Engineer: The target is NADH-quinone oxidoreductase subunit F from Spirochaetales: MKIEVCVGSSCHVKGGQDVLNLLKKSINKNGLEDKVTLAGTTCLGQCKSDGVNMRIDGNVVTGVTEAGFNEFFKSNVLVPLGK

The starting nanobody, numbered sequentially rather than by an antibody scheme, is: QVQLVESGGGLVQAGDSLRLSCAASGRTDILLASGWFRQALGKEREFVAVIEWIDGSTYYTDSVKGRFTISRDNAKNTVYLQMNSLKPEDTAVYYCARSTELNRSGYGRESFYQYWGQGTQVTVSS

Modelled complex:
Amino acid sequence: MKIEVCVGSSCHVKGGQDVLNLLKKSINKNGLEDKVTLAGTTCLGQCKSDGVNMRIDGNVVTGVTEAGFNEFFKSNVLVPLGK
Amino acid sequence: QVQLVESGGGLVQAGDSLRLSCAASGRTDILLASGWFRQALGKEREFVAVIEWIDGSTYYTDSVKGRFTISRDNAKNTVYLQMNSLKPEDTAVYYCARSTELNRSGYGRESFYQYWGQGTQVTVSS
């Protein structure tokens, strides 16, 4: 599984580094380091006012926040990886 | 584009210390891992160390653990390799490498890194 988090400045990305850090911590906590690759990327064409945008195996996911992170991680990372 | 410039190589005696620097310029905001490789004469290039940019986690090849320390300066976009207790077998060209990815199983592979420096020679005499 590859997760490309928008960390570039071109869409005024908000909290991209914070969400990336949460992803890294949660991947480590669940023993998924060998199954998930994290990457930085630039603008995904989703310049919205809220949340962090990313691609998960090429599929765009928008609006990820710290508050919604746990539900996002469960639905988009744990369940697809059989956890 | 990303440009990497190494410095700090040289000729030293066994037991000495040396500090390598690698400064990055250009589009550095997408770089998530920073590493060092080395290539001794007649050998394949091998992994030495990596630091994860987001939180500073480090990983080392076994032969340098306890002797080498990788570190970073976020403000200068610079990574360092502090090499202590140098041995003749540490003699190599040292390469800085950067990746846009974090994947612990990938750090030892050259293909994981998209950007490379020119290399700096380190020679350790007995």

Analyst: All structures and changes in binding here are computed predictions, not measurements.

Engineer: Is the binder's Arg27Ile/Glu52Gln/Thr100Ser variant expected to keep, gain or lose binding?

Analyst: Likely to lose binding, so the starting design stays. Originally, Arg27 in CDR1 grazes target Thr42, Glu52 in CDR2 forms a salt bridge with target Lys24, and Thr100 in CDR3 shares a backbone hydrogen bond with target Gly40. Neutralizing Glu52 may hurt, but the variant cannot be placed reliably.

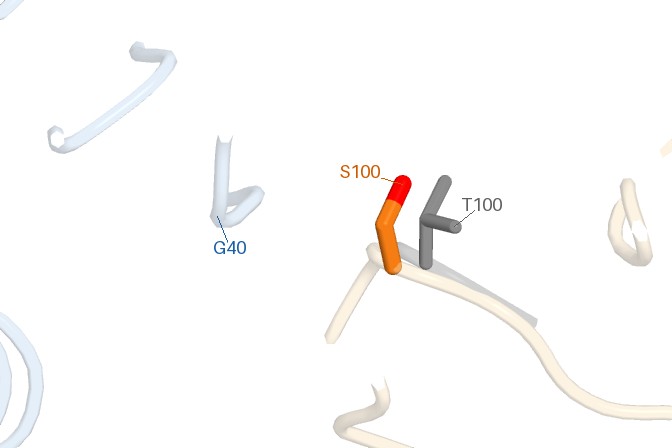
Thr100Ser is shown near target Gly40, with the old side chain gray, the new one orange and the target blue. The close-ups each come from a single predicted structure, whose polar contacts are dashed; the text follows the consensus of the predictions, so the two can differ.

Engineer: Is Ile30Asp/Leu32Tyr/Asp55Leu predicted to be a stronger binder?

Analyst: No, it is predicted to be weaker, and is dropped. In the starting design, Ile30 rests against target Gly40 and Thr41, Leu32 meets target Leu20 and Ala39, and Asp55 pairs with target Lys24. No dependable pose emerges, but adding charge to a nonpolar contact and removing it from a salt bridge could both be costly.

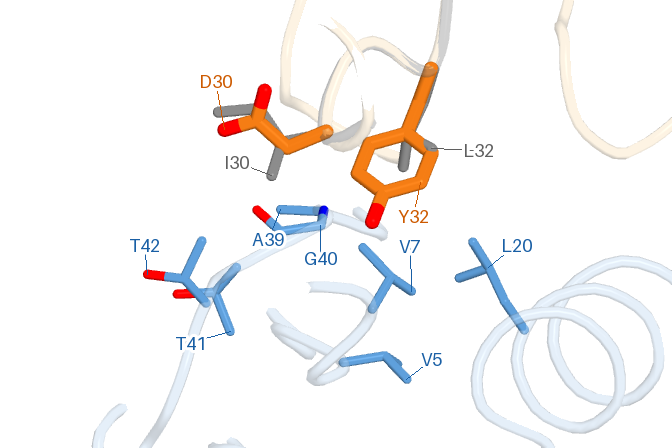
Leu32Tyr and Ile30Asp are overlaid on the earlier pose, near target Leu20, Ala39, Gly40 and Thr41.

Engineer: Suppose Thr28Pro/Leu31Ile/Leu102Ile/Arg109Gln were present. Would this become a poorer binder?

Analyst: No, a better one by prediction, and all four mutations carry forward. Only position 102, in CDR3, steadily touches the target: isoleucine keeps the backbone hydrogen bond to target Leu38, though not leucine's packing there. Binder Ile30 gains target Val7 and binder Arg104 gains target Glu33, while binder Leu32 and Thr100 lose their links to target Leu20 and Gly40, respectively. This design alone cannot assign the credit.

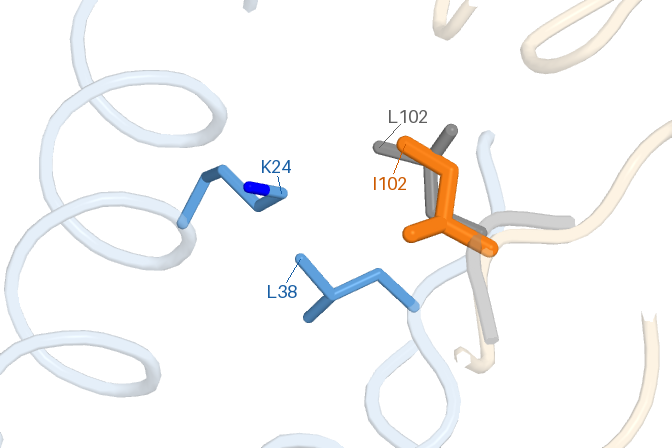
Leu102Ile is shown with target Lys24 and Leu38.

Engineer: Up, down or flat: how does Ser105Gly affect predicted binding?

Analyst: Flat, so serine stays. Glycine gives up packing against target Asp34 but keeps the backbone hydrogen bond to it, suggesting that this CDR3 side chain adds little at this stage.

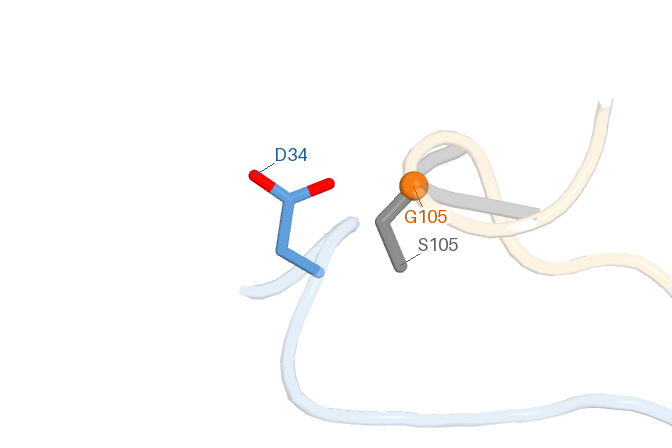
Ser105Gly is shown beside target Asp34.

Engineer: Does Tyr59Gly bind less well than the best design so far?

Analyst: Yes, less well in the prediction, so tyrosine stays. Binder Tyr59 only brushes target Lys24, and glycine makes no lasting contact. That hardly explains the loss; perhaps the ring supports CDR2, while glycine loosens it.

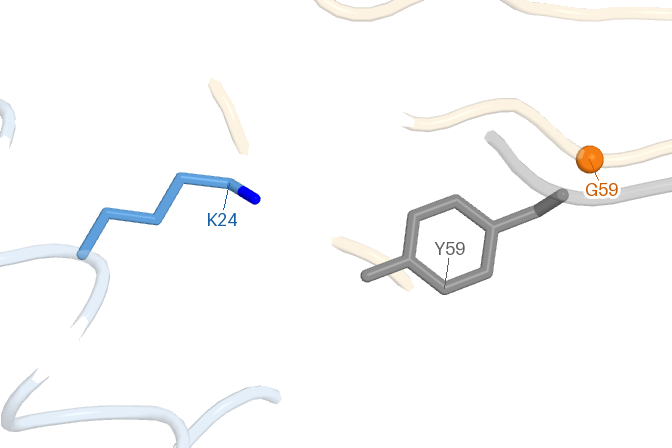
Tyr59Gly is shown near target Lys24.

Engineer: Should I expect Ile54Glu/Tyr59Pro/Ile102Thr to keep, gain or lose binding?

Analyst: Likely to lose a great deal. Beforehand, Ile54 lies against Leu20 and Asn21 on the target helix, Tyr59 skims target Lys24, and Ile102 bonds to the backbone of target Leu38. The variant has no reliable pose. Polar replacements may suit these nonpolar neighbors poorly, and proline may distort the backbone.

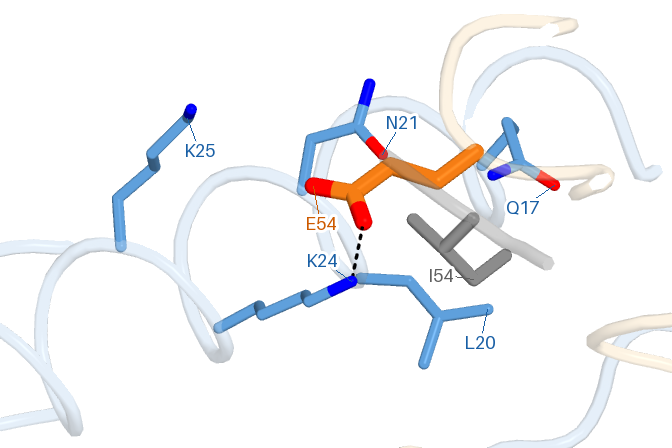
Ile54Glu is shown with target Leu20, Asn21 and Lys24.

Engineer: Is Leu32Phe a stronger binder in the model?

Analyst: No, it is predicted to bind about as well, and is not adopted. Leucine touches target Ala39, whereas the larger ring spans target Leu38, Ala39 and Gly40. Meanwhile binder Ile54 loses target Asn21, which may offset the broader contact.

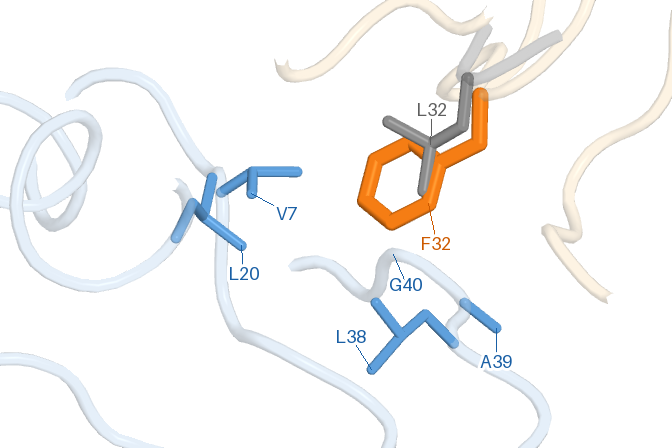
Leu32Phe is shown with target Leu38, Ala39 and Gly40.

Engineer: With Gly106Tyr present, would the binder be poorer?

Analyst: No, it is predicted to be better and becomes the best design so far. Glycine has no stable contact, and tyrosine only grazes target Thr37. However, binder Ser105 gains a hydrogen bond to the backbone of target Asp34, and binder Ile54 reaches target Lys24. Replacing flexible glycine may help indirectly by steadying CDR3.

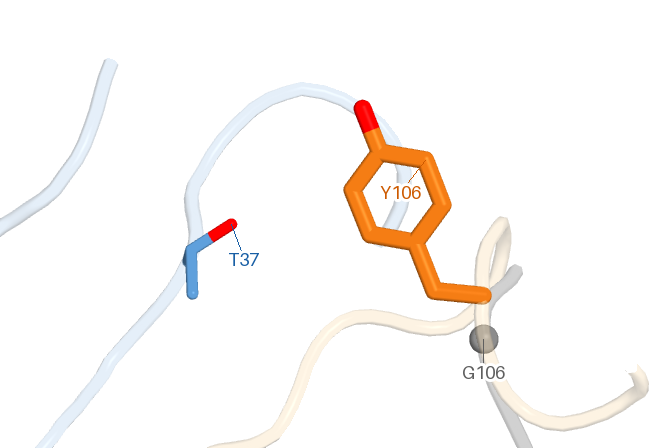
Gly106Tyr is shown near target Thr37.

Engineer: Does Ile54Val/Asp55Asn/Ser57Arg send binding up, down or leave it flat?

Analyst: Sharply down, by prediction. All three original CDR2 residues touch target Lys24, Ser57 only faintly. The variant's placement is uncertain, but it shortens a nonpolar side chain, removes a negative charge and adds a positive one, all plausibly unfavorable beside a lysine.

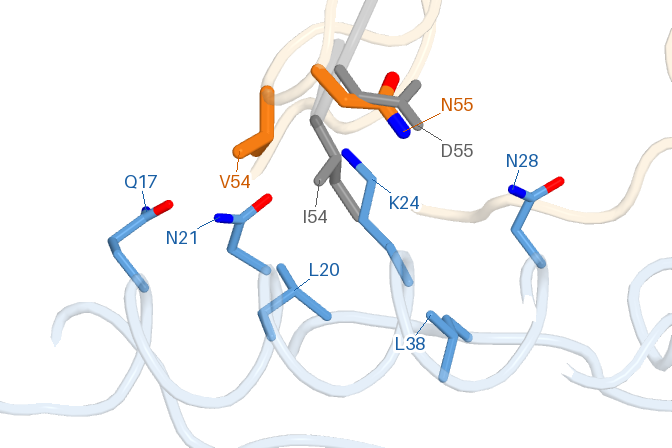
Ile54Val and Asp55Asn are shown with target Leu20, Asn21 and Lys24.

Engineer: Does Tyr59Ile/Asn103Ile/Tyr106Pro bind less well than the best design so far?

Analyst: Yes, far less well in the model. The pose shifts, and none of the new residues holds a target contact. Binder Asn103's packing against target Asp34 and Thr37 disappears, along with its hydrogen bond to Thr37 and the tyrosines' light contacts. Isoleucine's side chain cannot supply that bond, though proline could also bend CDR3.

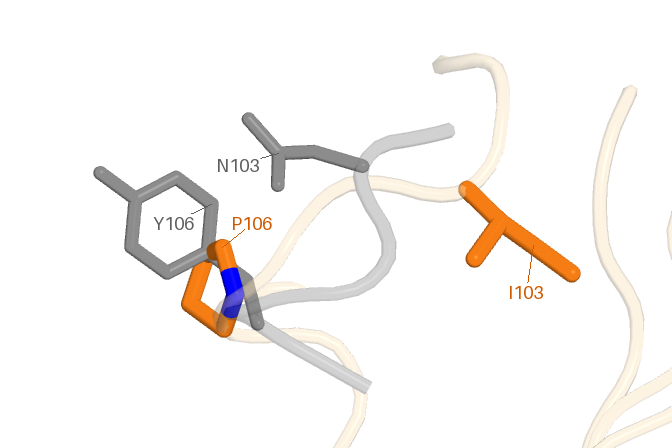
Asn103Ile and Tyr106Pro are shown with the old binder laid onto the new pose.

Engineer: Is Asp55Asn alone expected to keep, gain or lose binding?

Analyst: Likely to lose binding heavily. Aspartate sits against target Lys24, while asparagine scarcely reaches it. Binder Ile54 also loses that lysine, binder Ile102 loses packing with target Leu38, and binder Arg104 loses its backbone bond to target Glu33. Since size hardly changes, the negative charge probably matters.

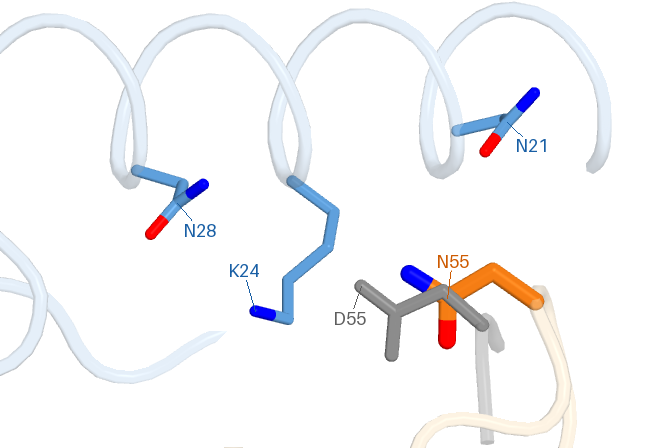
Asp55Asn is shown with target Asn21, Lys24 and Asn28.

Engineer: Is Ile30Asn/Ser105Tyr/Tyr106Ala a stronger binder?

Analyst: No, it is predicted to be much weaker. Asn30 keeps target Gly40 and Thr41 but loses Val7 and Thr42. Tyr105 lies against target Glu33 and Asp34 without serine's hydrogen bond, and Ala106 loses the touch on target Thr37. New contacts, including a hydrogen bond from binder Ser57 to target Lys24, apparently cannot make up for these and further CDR3 losses.

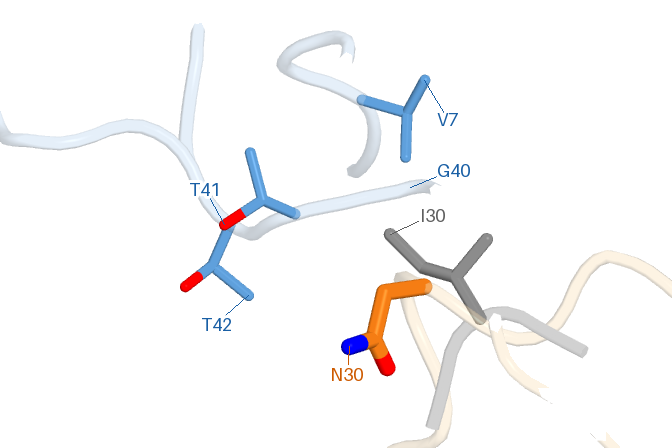
Ile30Asn is shown with target Val7, Gly40, Thr41 and Thr42.

Engineer: Suppose the reversion Ile102Leu were present. Would the binder be poorer?

Analyst: Yes, far poorer by prediction. In the best design so far, Ile102 nestles against target Lys24 and Leu38. Leucine retains the packing and backbone bond with Leu38 but loses Lys24. Isoleucine's branching nearer the backbone may fit better between the target's helix and strand, suggesting it contributed to the earlier gain.

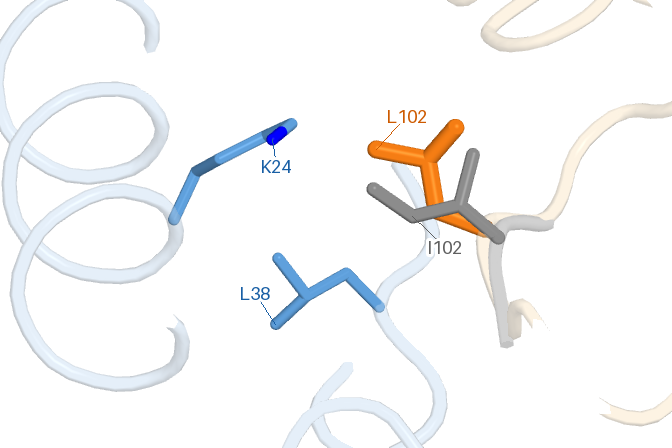
Ile102Leu is shown with target Lys24 and Leu38.

Engineer: Up, down or flat: what is predicted for Pro28Thr/Ile30Val/Glu101Leu/Tyr106Gly?

Analyst: Down, by a lot. Leu101 still meets target Thr37 but cannot form glutamate's salt bridge with target Lys2. Val30 loses target Thr42, Gly106 loses target Thr37, and position 28 still has no regular partner. Hydrogen bonds from binder Arg104 and Ser105 to target Glu33 and Asp34 also vanish, so the salt bridge is only one possible cause.

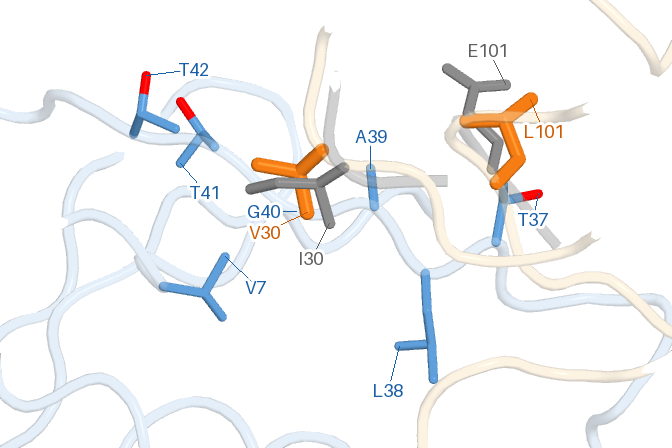
Ile30Val and Glu101Leu are shown with target Val7, Thr37 and Thr42.

Engineer: Does Ile30Ser/Asp55Phe/Thr100Asp/Asn103Gly bind less well than the best design so far?

Analyst: Yes, it is expected to bind far less well. It removes the side chains meeting target Val7, Lys24 and Thr37 from positions 30, 55 and 103, and adds charge where Thr100 skims target Leu38 through Gly40. All three loops may suffer, but without a trustworthy pose the new contacts are unknown.

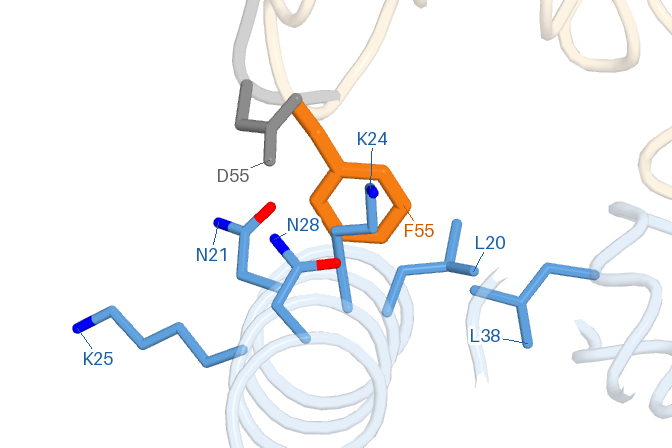
Asp55Phe is overlaid on the earlier pose, near target Asn21, Lys24 and Asn28.

Engineer: Would Ser105Leu be expected to keep, gain or lose binding?

Analyst: Likely to lose binding. Serine hydrogen-bonds to the backbone of target Asp34, whereas leucine only brushes that residue. Binder Ile54 and Ile102 also lose packing. Because glycine is tolerated in an earlier design, leucine's bulk may matter more than the missing hydroxyl.

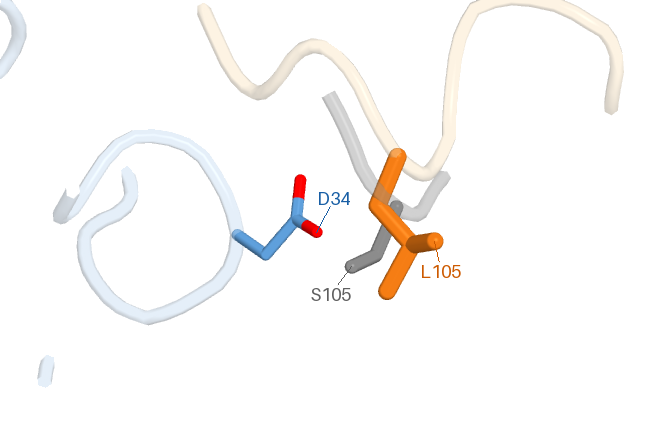
Ser105Leu is shown beside target Asp34.

Engineer: Is Ile30Gly/Ile54Leu/Asp55Gln/Asn103Asp a stronger binder?

Analyst: No, its computed binding is much weaker, with no convincing pose. Glycine removes the side chain touching target Val7, while Leu54 and Gln55 change the shape and charge facing target Lys24. Asp103 puts an acid where asparagine meets target Asp34, possibly causing repulsion.

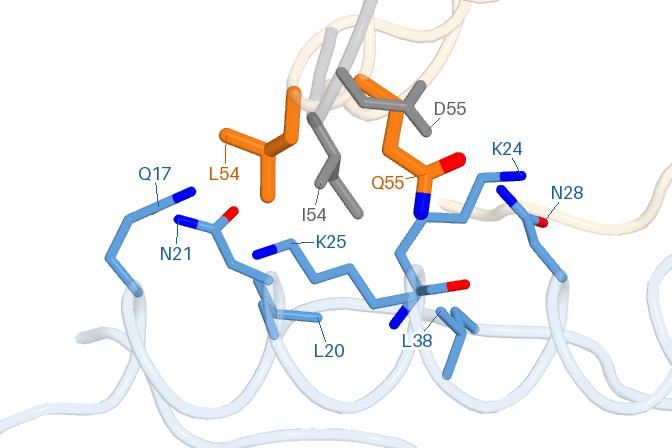
Ile54Leu and Asp55Gln are overlaid on the earlier pose, near target Leu20, Asn21 and Lys24.

Engineer: If Asp29Phe/Leu32Asn/Ser57Asn were present, would the binder be poorer?

Analyst: No, a better one by prediction, and all three mutations are kept. Unlike Asp29, which has no steady partner, Phe29 lies against target Val7 and Thr42. Asn32 gives up target Ala39, and Asn57 grazes target Asn28 as well as Lys24. Binder Ile30 trades target Gly40 and Thr41 for Leu20, binder Ile31 gains target Val5 and Leu20, and binder Ile54 loses target Asn21. Together, the mutations seem to let CDR1 cover more nonpolar surface.

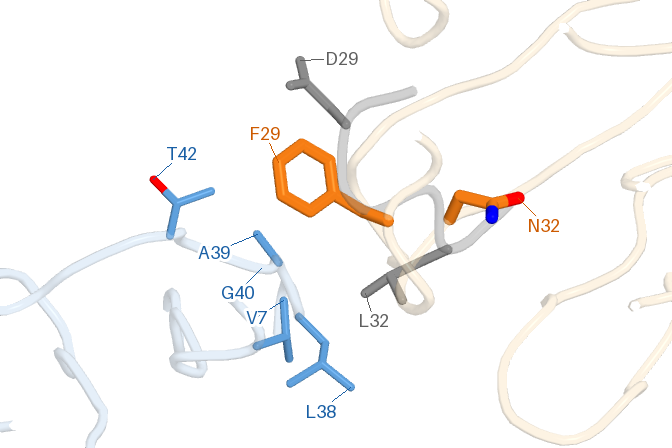
Leu32Asn and Asp29Phe are shown with target Val7, Ala39 and Thr42.

Engineer: Up, down or flat: how does Phe29Thr/Asp55Tyr/Tyr59Phe/Glu101Asp affect binding?

Analyst: Steeply down in the prediction, so it is dropped. It removes the ring against target Val7 and the charge paired with target Lys24, and shortens the acid reaching target Lys2. Binder Tyr59, lightly touching target Glu33, loses its hydroxyl. With the pose unresolved, these remain possible causes only.

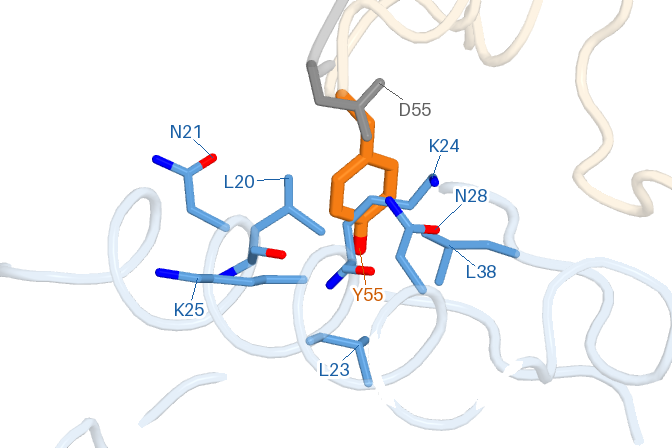
Asp55Tyr is overlaid on the earlier pose, near target Leu20, Lys24 and Asn28.

Engineer: Which design is best overall?

Analyst: The one carrying Thr28Pro/Asp29Phe/Leu31Ile/Leu32Asn/Ser57Asn/Leu102Ile/Gly106Tyr/Arg109Gln. It is predicted to bind far better than the start, with a confidently modelled interface. Its sequence is: QVQLVESGGGLVQAGDSLRLSCAASGRPFIINASGWFRQALGKEREFVAVIEWIDGNTYYTDSVKGRFTISRDNAKNTVYLQMNSLKPEDTAVYYCARSTEINRSYYGQESFYQYWGQGTQVTVSS

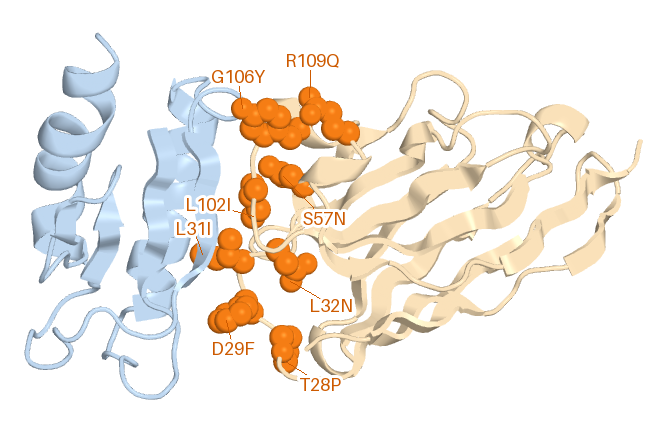
The final complex has the target in pale blue and the binder in pale orange, with side chains that differ from the start as orange spheres.

Engineer: What does this target want from a binder?

Analyst: In CDR1, the predictions favor nonpolar Phe29, Ile30 and Ile31 over target Val5, Val7 and Leu20, although that evidence comes from combined mutations. In CDR2, they favor acidic Glu52 and Asp55 around target Lys24, with nonpolar Ile54 alongside. The case for charge is clearest at position 55.

In CDR3, they favor Glu101 paired with target Lys2, Ile102 along target Leu38, and Asn103 hydrogen-bonded to target Thr37. The backbone of binder Arg104 and a small residue at 105 hold the target's Glu33 and Asp34 loop, and tyrosine is preferred to glycine at 106.

The predictions argue against neutralizing binder Asp55, placing leucine at 102 or adding bulk at 105. They also disfavor glycine at 59, even though the tyrosine there hardly meets the target.